# Nanobody substitutions against a SapC family protein

The target was a SapC family protein from Gammaproteobacteria: MTKHMMLNNVYHKDTKVITHYGAQYGDAQASVLAFPSEFIELQKHYPIFFRRDGESDDYQCSVLLGLEKNENLFLDASYPSGWKADYVPAILNKGPFLIGFQQPNHSEEKNAVIHIDMNHPKVSESEGQPLFLSHGGNNPYLNHISSCLTVIDSGLEMQADMFKQFLMFNLIEPVNIEFELSNGEKRRLRGNYTIHEEKLAALSASELHTLNKYGYLQLAFAVVASMTNVRKLINLKNLQLSQ

The starting nanobody, numbered sequentially along its chain, was: QVQLQESGGGLVAAGGSLRLSCAASGNTSRIKATGWYRQAPGKERELVASITSDGSTDYADSVKGRFTISRDNAKNTVYLAMASLKPEDTAVYYCAALVALFSDDDFIPSPYKIYWGQGTQVTVSS

The two are predicted to dock like this:
Amino acid sequence: MTKHMMLNNVYHKDTKVITHYGAQYGDAQASVLAFPSEFIELQKHYPIFFRRDGESDDYQCSVLLGLEKNENLFLDASYPSGWKADYVPAILNKGPFLIGFQQPNHSEEKNAVIHIDMNHPKVSESEGQPLFLSHGGNNPYLNHISSCLTVIDSGLEMQADMFKQFLMFNLIEPVNIEFELSNGEKRRLRGNYTIHEEKLAALSASELHTLNKYGYLQLAFAVVASMTNVRKLINLKNLQLSQ
Amino acid sequence: QVQLQESGGGLVAAGGSLRLSCAASGNTSRIKATGWYRQAPGKERELVASITSDGSTDYADSVKGRFTISRDNAKNTVYLAMASLKPEDTAVYYCAALVALFSDDDFIPSPYKIYWGQGTQVTVSS
Repeated sequence: MTKHMMLNNVYHKDTKVITHYGAQYGDAQASVLAFPSEFIELQKHYPIFFRRDGESDDYQCSVLLGLEKNENLFLDASYPSGWKADYVPAILNKGPFLIGFQQPNHSEEKNAVIHIDMNHPKVSESEGQPLFLSHGGNNPYLNHISSCLTVIDSGLEMQADMFKQFLMFNLIEPVNIEFELSNGEKRRLRGNYTIHEEKLAALSASELHTLNKYGYLQLAFAVVASMTNVRKLINLKNLQLSQ
Repeated sequence: QVQLQESGGGLVAAGGSLRLSCAASGNTSRIKATGWYRQAPGKERELVASITSDGSTDYADSVKGRFTISRDNAKNTVYLAMASLKPEDTAVYYCAALVALFSDDDFIPSPYKIYWGQGTQVTVSS
């Protein structure tokens, strides 16, 4: 649990990270956290939902990757990356990496430092991307990881204000999705929220300006557009069932 | 956000004892594990001991039988009791907390962040 280490070009000289996706690496998750900073990329492939945190009752963002527990319909070993889309949600794309916060002294700003979970199934000494080049410099792969972690962090920073405005304008509504699979099995997705399309369409000029000022109007439309991806998931599942 | 403050370091003779404290403040309800790490001059920071929110403990081999990690939930404080100290235990000792971003549920697991304290110096004289 606590084999988390600061990334270090001496200690991790021979450390590599597997960048291929698969269930054996822990990627078989039916839903994962999503962040407003990536909605534009996510809406192309995944349904974006809102959910309430069970303790704080605050809203959080998620994407649906499968229709039952431990199912990820985008995992496909026939693809070079193992992932059946051209954008991977940042929470998975970050792999074994996470941000740690370090204070250089007790009265100063905190430093964000990349950490690695050395027990993560993608950590290896024999397979994957090296983290550092032979002379000790950073592999450009680390720039990608830093970008993924920034997507997560910046999205978390904007999320509270985004939801405050969505709630102020009554734009959030519960949604239940019911469907039948080709094998006759009936499914219901519960506990999700989405953008209220009729209220979005009825916003006043002043309300539109407020949402647009911080880019939240674009994000609301991204959530709406993402809902067509529910049918894509059902089709992928039915294709899987016919094989 | 979580803030951690270490205390209890100092100079001690070989064979002596010290107790380090790590006081947590802020959003402490989501701390899933707290660990003590140490970094000696010229060496990498290493895990010394950890305790999970359910009370499970783990120790580095070099300190088993000499160090004990414990937690006082009422004070949000984690302790490292160090006995039979050796000169090779000389290091800056850091407390770190593994914190869940959200409440865990069975459907969407929470990712984590790590928060570090500023460290406390332990020097063991021979």

All structures and binding effects described here were computed rather than measured.

## Step 1: K113Y/I114V

We begin in the binder's CDR3 loop, where K113Y/I114V ranked far higher than the start and became the reference, the design to beat. Lys113 had formed a salt bridge with target Asp153 and leaned on Phe101. Tyr113 hydrogen-bonded to that aspartate and touched both target Ile99 and Phe101, plausibly suiting this partly polar, partly greasy patch. Val114 lost contact with target His4 and Leu98 but kept the backbone hydrogen bonds to Ile99 and Phe101.

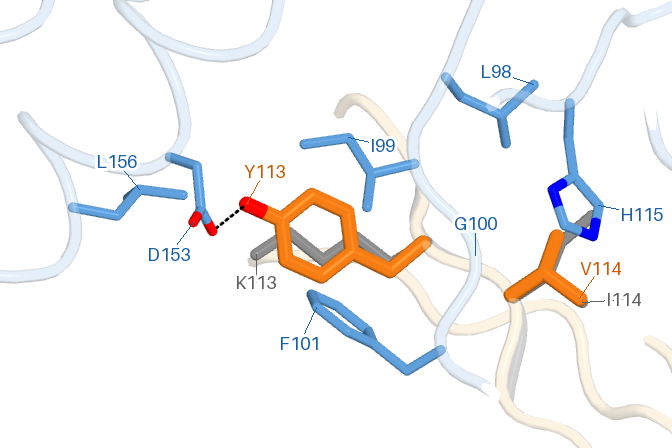
K113Y/I114V, with old side chains gray, new ones orange, and target residues including Ile99, Phe101 and Asp153 blue. Dashes in these pictures mark polar contacts in a single prediction; the text counts only contacts that most of the models share.

## Step 2: A33M/F102N

A33M/F102N ranked about level with the reference and was not kept. In CDR1, Met33 lost alanine's contact with target Met1. In CDR3, Phe102 had rested against target Leu33 and Gln60, whereas Asn102 reached only Leu33. Apparently the ring was dispensable in this setting.

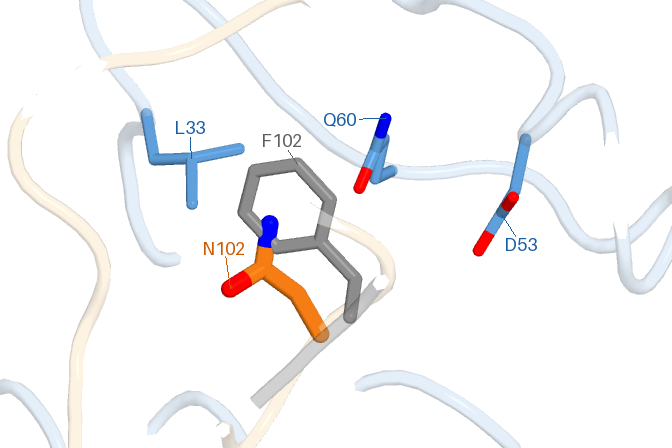
F102N beside target Leu33, Asp53 and Gln60.

## Step 3: P109K

The CDR3 substitution P109K was superior by the score and became the reference. Both residues only grazed target Gln29 and Leu33, so their own contacts do not explain the gain. Elsewhere, binder Asp105 gained a salt bridge to target Arg51, while binder Phe107 left target Ser31 and Arg51. Removing a rigid proline may have let the loop resettle.

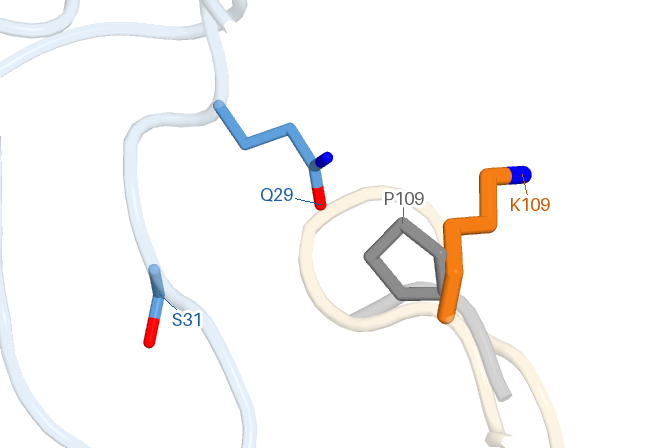
P109K near target Gln29 and Ser31.

## Step 4: A33S/S103R/Y113L/V114L

With A33S/S103R/Y113L/V114L the ranking hardly moved, and the reference stayed. Arg103 lost serine's hydrogen bonds to target Asp53 and Glu55, and Leu113 lost the bond to target Asp153 while still touching Ile99 and Phe101. New packing, including binder Leu101 against target Leu33, may have compensated.

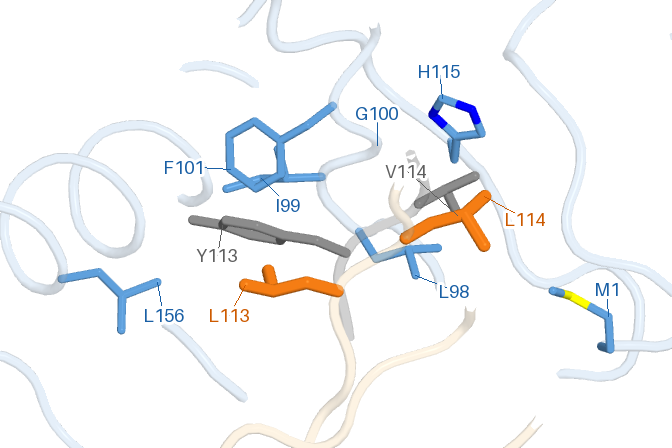
Y113L/V114L with target Ile99, Phe101 and His115.

## Step 5: K109M/V114I

K109M/V114I ranked lower and was dropped. Ile114 regained target His4 and Leu98, but Met109 merely brushed target Leu33, and the salt bridge from binder Asp105 to target Arg51 disappeared. That loss perhaps outweighed the added packing.

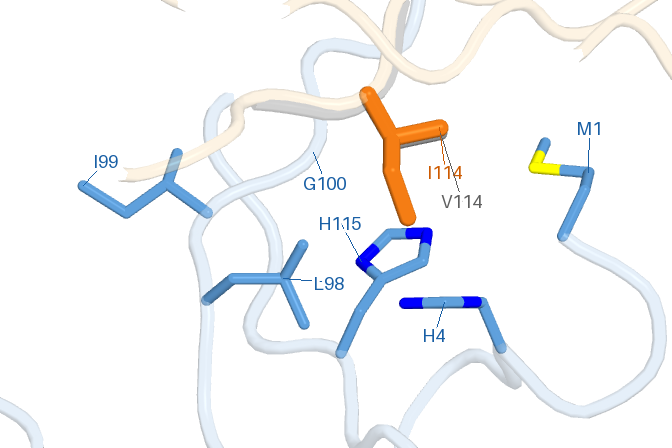
V114I among target His4, Leu98 and His115.

## Step 6: D58Y/F102L/F107L/Y115L

The combination D58Y/F102L/F107L/Y115L was far inferior by the score. Position 58 in CDR2 had no lasting target contact either way. In CDR3, Leu102, Leu107 and Leu115 lost their predecessors' contacts with target Leu156, Lys69 and Phe101, respectively, and binder Tyr113 lost its bond to target Asp153. Removing three aromatic rings together probably disturbed how the loop sat.

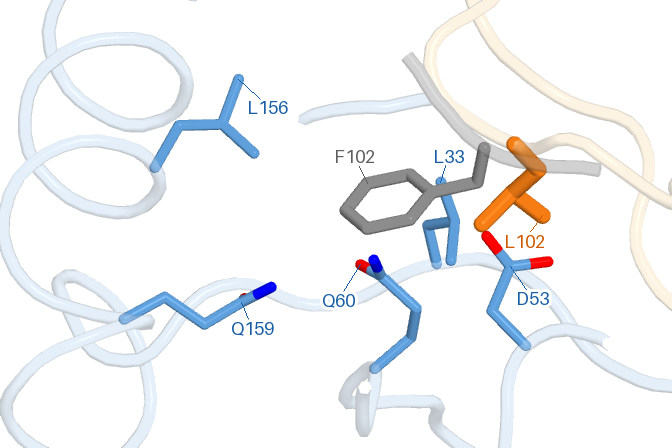
F102L with target Leu33, Gln60 and Leu156.

## Step 7: F102M/K109M/P111A/V114I

F102M/K109M/P111A/V114I ranked higher and gave us a new reference. Where Lys109 had scarcely met the target, Met109 lay against target Gln29, Val32 and Leu92 and formed backbone hydrogen bonds with the strand residues Ser31 and Leu33. Ala111 kept target Ile91 but released Leu33, Met102 kept target Leu33 and Gln60, and Ile114 recovered target His4 and Leu98.

Notice that two of these substitutions had ranked lower in step 5, so adding F102M/P111A made the difference. One reading is that losing binder Pro111 freed the loop to pair with the target strand, although neither addition was tested alone.

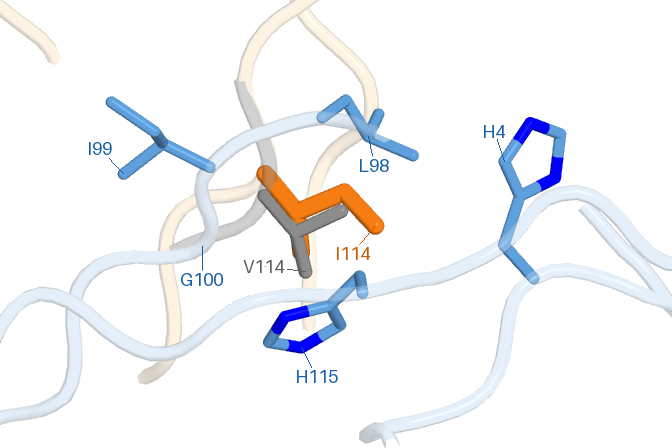
V114I beside target His4, Leu98, Ile99 and His115.

## Step 8: M109Y/I114H

M109Y/I114H was inferior by the score to this reference. Both positions kept their backbone bonds, and Tyr109 even added target Ile91. His114, however, lost target Leu98, and binder Ile108 lost target Ser31. Either bulk at 109 or polarity at 114 could have been responsible.

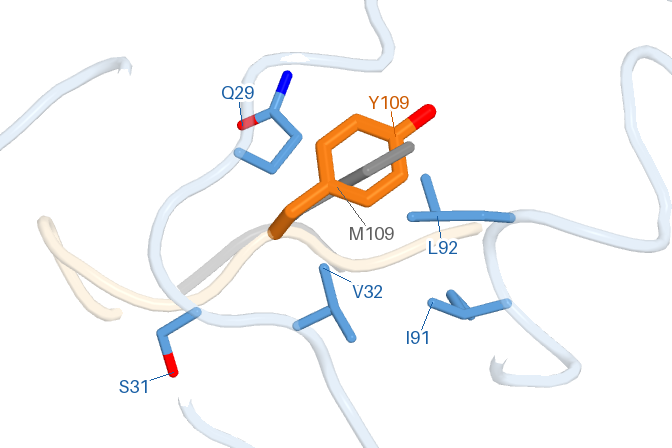
M109Y among target Gln29, Val32, Ile91 and Leu92.

## Step 9: I114L

On its own, I114L ranked about the same and was not adopted. Leucine gave up target His4 and Leu98 but preserved the contact with His115 and the backbone bonds to Ile99 and Phe101. This suggests that isoleucine's extra packing counted for little.

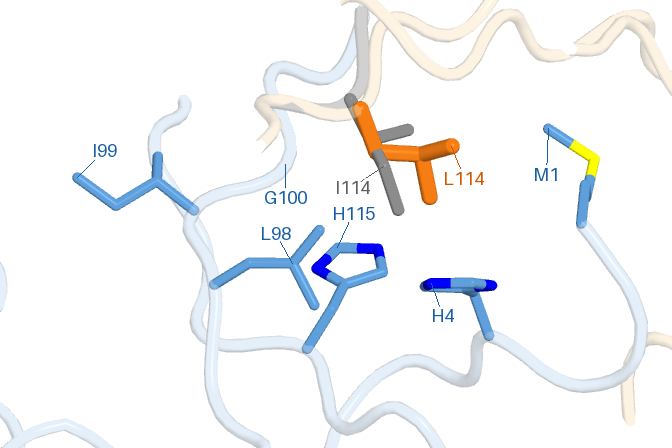
I114L near target His4, Leu98 and His115.

## Step 10: I108V/M109H

The CDR3 pair I108V/M109H ranked lower than the reference. Val108 retained all of isoleucine's partners. His109 kept the backbone pairing but no longer reached target Leu92, so a polar ring may have suited that hydrophobic spot less well than flexible methionine.

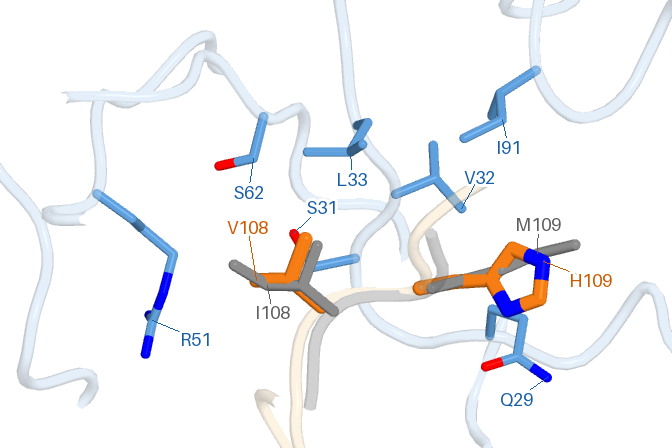
I108V/M109H with target Gln29, Ser31, Val32 and Arg51.

## Step 11: F107H/I108N

F107H/I108N ranked far lower. Phe107 had covered target Ala30, Ser31, Leu64 and Lys69, while Ile108 had covered target Ser31, Val32, Arg51 and Ser62. In a shifted pose, His107 hydrogen-bonded to target Gln60 and Asn108 to target Gln29, and binder Leu101 came away from target Leu33 and Phe35. The new polar bonds apparently could not replace the broad nonpolar packing.

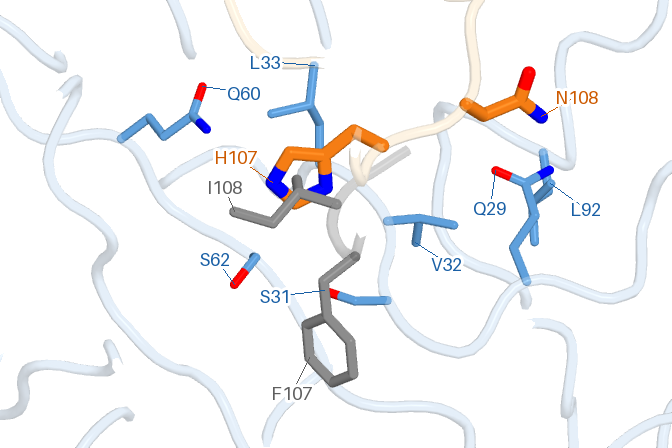
F107H/I108N, with the old binder laid onto the new pose, near target Gln29, Ser31, Leu33 and Gln60.

## Step 12: I108V

I108V alone was comparable by the score, and the reference kept isoleucine. The smaller valine still touched target Ser31, Val32, Arg51 and Ser62. That points to M109H as the likely cause of the decline in step 10.

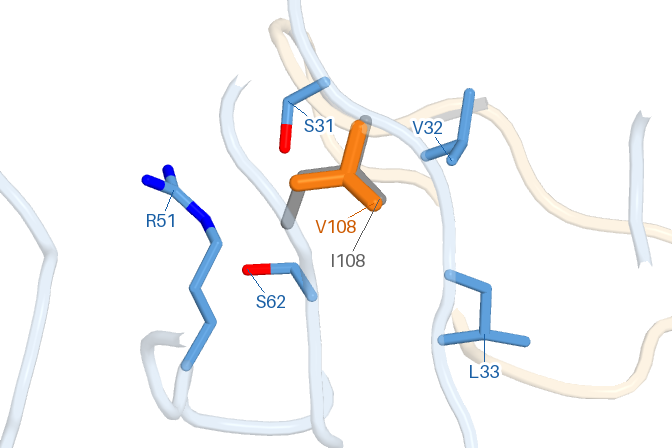
I108V against target Ser31, Val32, Arg51 and Ser62.

## Step 13: A33L/F107G/A111R/Y115R

By the score, A33L/F107G/A111R/Y115R was far inferior. Gly107, having no side chain, gave up nearly everything phenylalanine had touched, and Leu33 only skimmed target Met1. Arg111 added target Lys94, and Arg115 bonded to the backbone of target Gln102. As in steps 6 and 11, a large drop accompanied the loss of Phe107, which implicates that ring without isolating it.

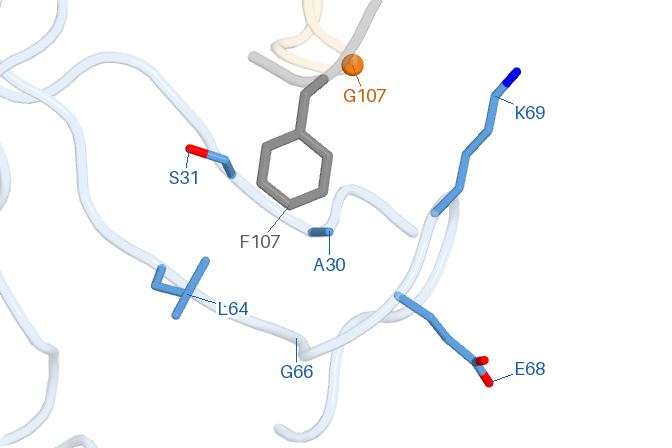
F107G beside target Ala30, Ser31, Leu64 and Lys69.

## Step 14: R30K/A96F/Y113I/I114T

R30K/A96F/Y113I/I114T ranked lower and was set aside. Lys30 in CDR1 preserved the salt bridge to target Asp53, and Phe96 in CDR3 found no steady partner. Ile113 held only target Phe101, losing Ile99, Leu156 and the bond to Asp153, while Thr114 lost target His4 and Leu98. Thinner packing along this stretch was a plausible cause.

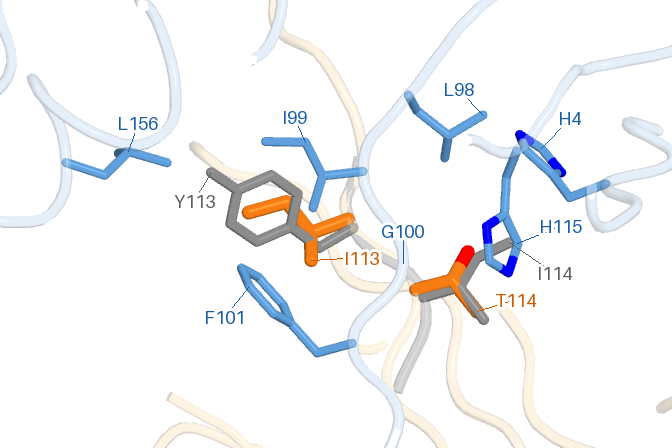
Y113I/I114T with target Leu98, Ile99, Phe101 and Leu156.

## Step 15: S29Q/Y113K

S29Q/Y113K ranked far lower than the reference. Position 29 in CDR1 grazed target Glu55 both before and after. Lys113 restored the salt bridge to target Asp153 and still touched Ile99 and Phe101, but lost Leu156. Together with step 1, this suggests that tyrosine fitted much better than lysine, perhaps because partly burying a charge cost more than the salt bridge returned.

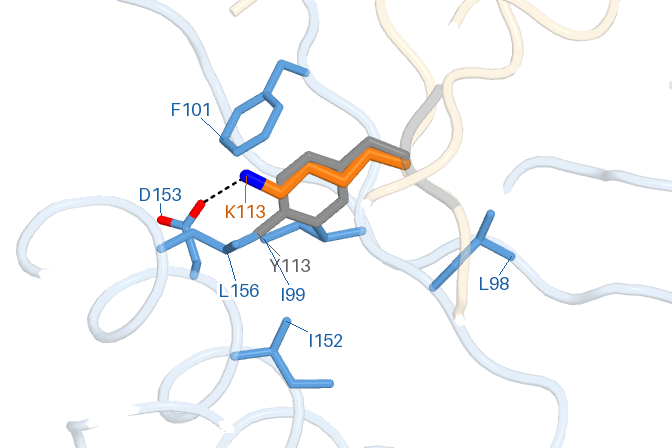
Y113K among target Ile99, Phe101, Asp153 and Leu156.

## Step 16: M109P/A111P

M109P/A111P, restoring both original prolines, was inferior by the score. Pro111 regained target Leu33, while binder Leu101 lost target Leu33 and Phe35. Pro109 touched only target Gln29, and the backbone bonds to target Ser31 and Leu33 vanished. Proline has no amide hydrogen and restricts the backbone, which probably prevented the pairing.

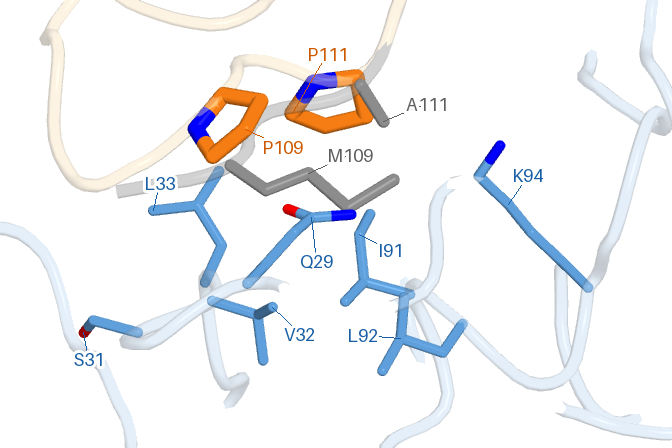
M109P/A111P near target Gln29, Ser31, Leu33 and Ile91.

## The best design: F102M/P109M/P111A/K113Y

The reference from step 7 was the overall best, ranking far higher than the start, with a confidently predicted interface. Position 114 had returned to its original isoleucine.

Its sequence was: QVQLQESGGGLVAAGGSLRLSCAASGNTSRIKATGWYRQAPGKERELVASITSDGSTDYADSVKGRFTISRDNAKNTVYLAMASLKPEDTAVYYCAALVALMSDDDFIMSAYYIYWGQGTQVTVSS

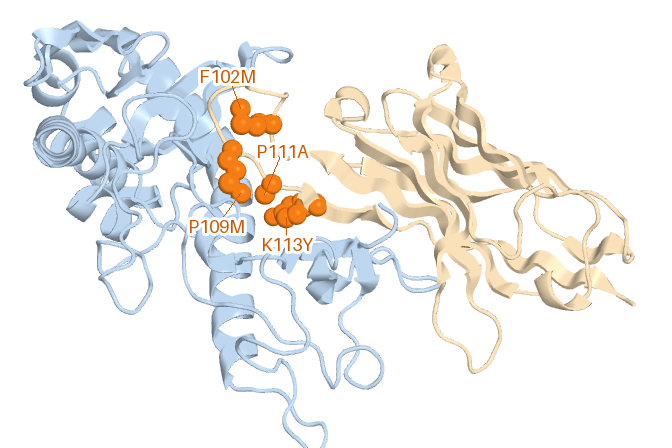
The whole final complex, with the target pale blue, the binder pale orange and the side chains that differ from the start as orange spheres.

## What this target wants

So what did the predictions favor? They favored a CDR3 that paired its backbone with two target strands: binder position 109 with target Ser31 and Leu33, and binder position 114 with target Ile99 and Phe101. Framework Trp116, never varied, extended the second pairing.

Around that backbone, the preferred binder side chains were mostly hydrophobic: phenylalanine at 107, isoleucine or valine at 108, and isoleucine or leucine at 114. Methionine at 109 was favored in the company of Met102 and Ala111. At 113, tyrosine offered both packing and a hydrogen bond to target Asp153.

For predicted binding, the things to avoid were lysine at 113, proline at 109 and replacements of Phe107, including a polar pair at 107 and 108. Most of this evidence came from combined substitutions, so each preference may depend on the surrounding loop.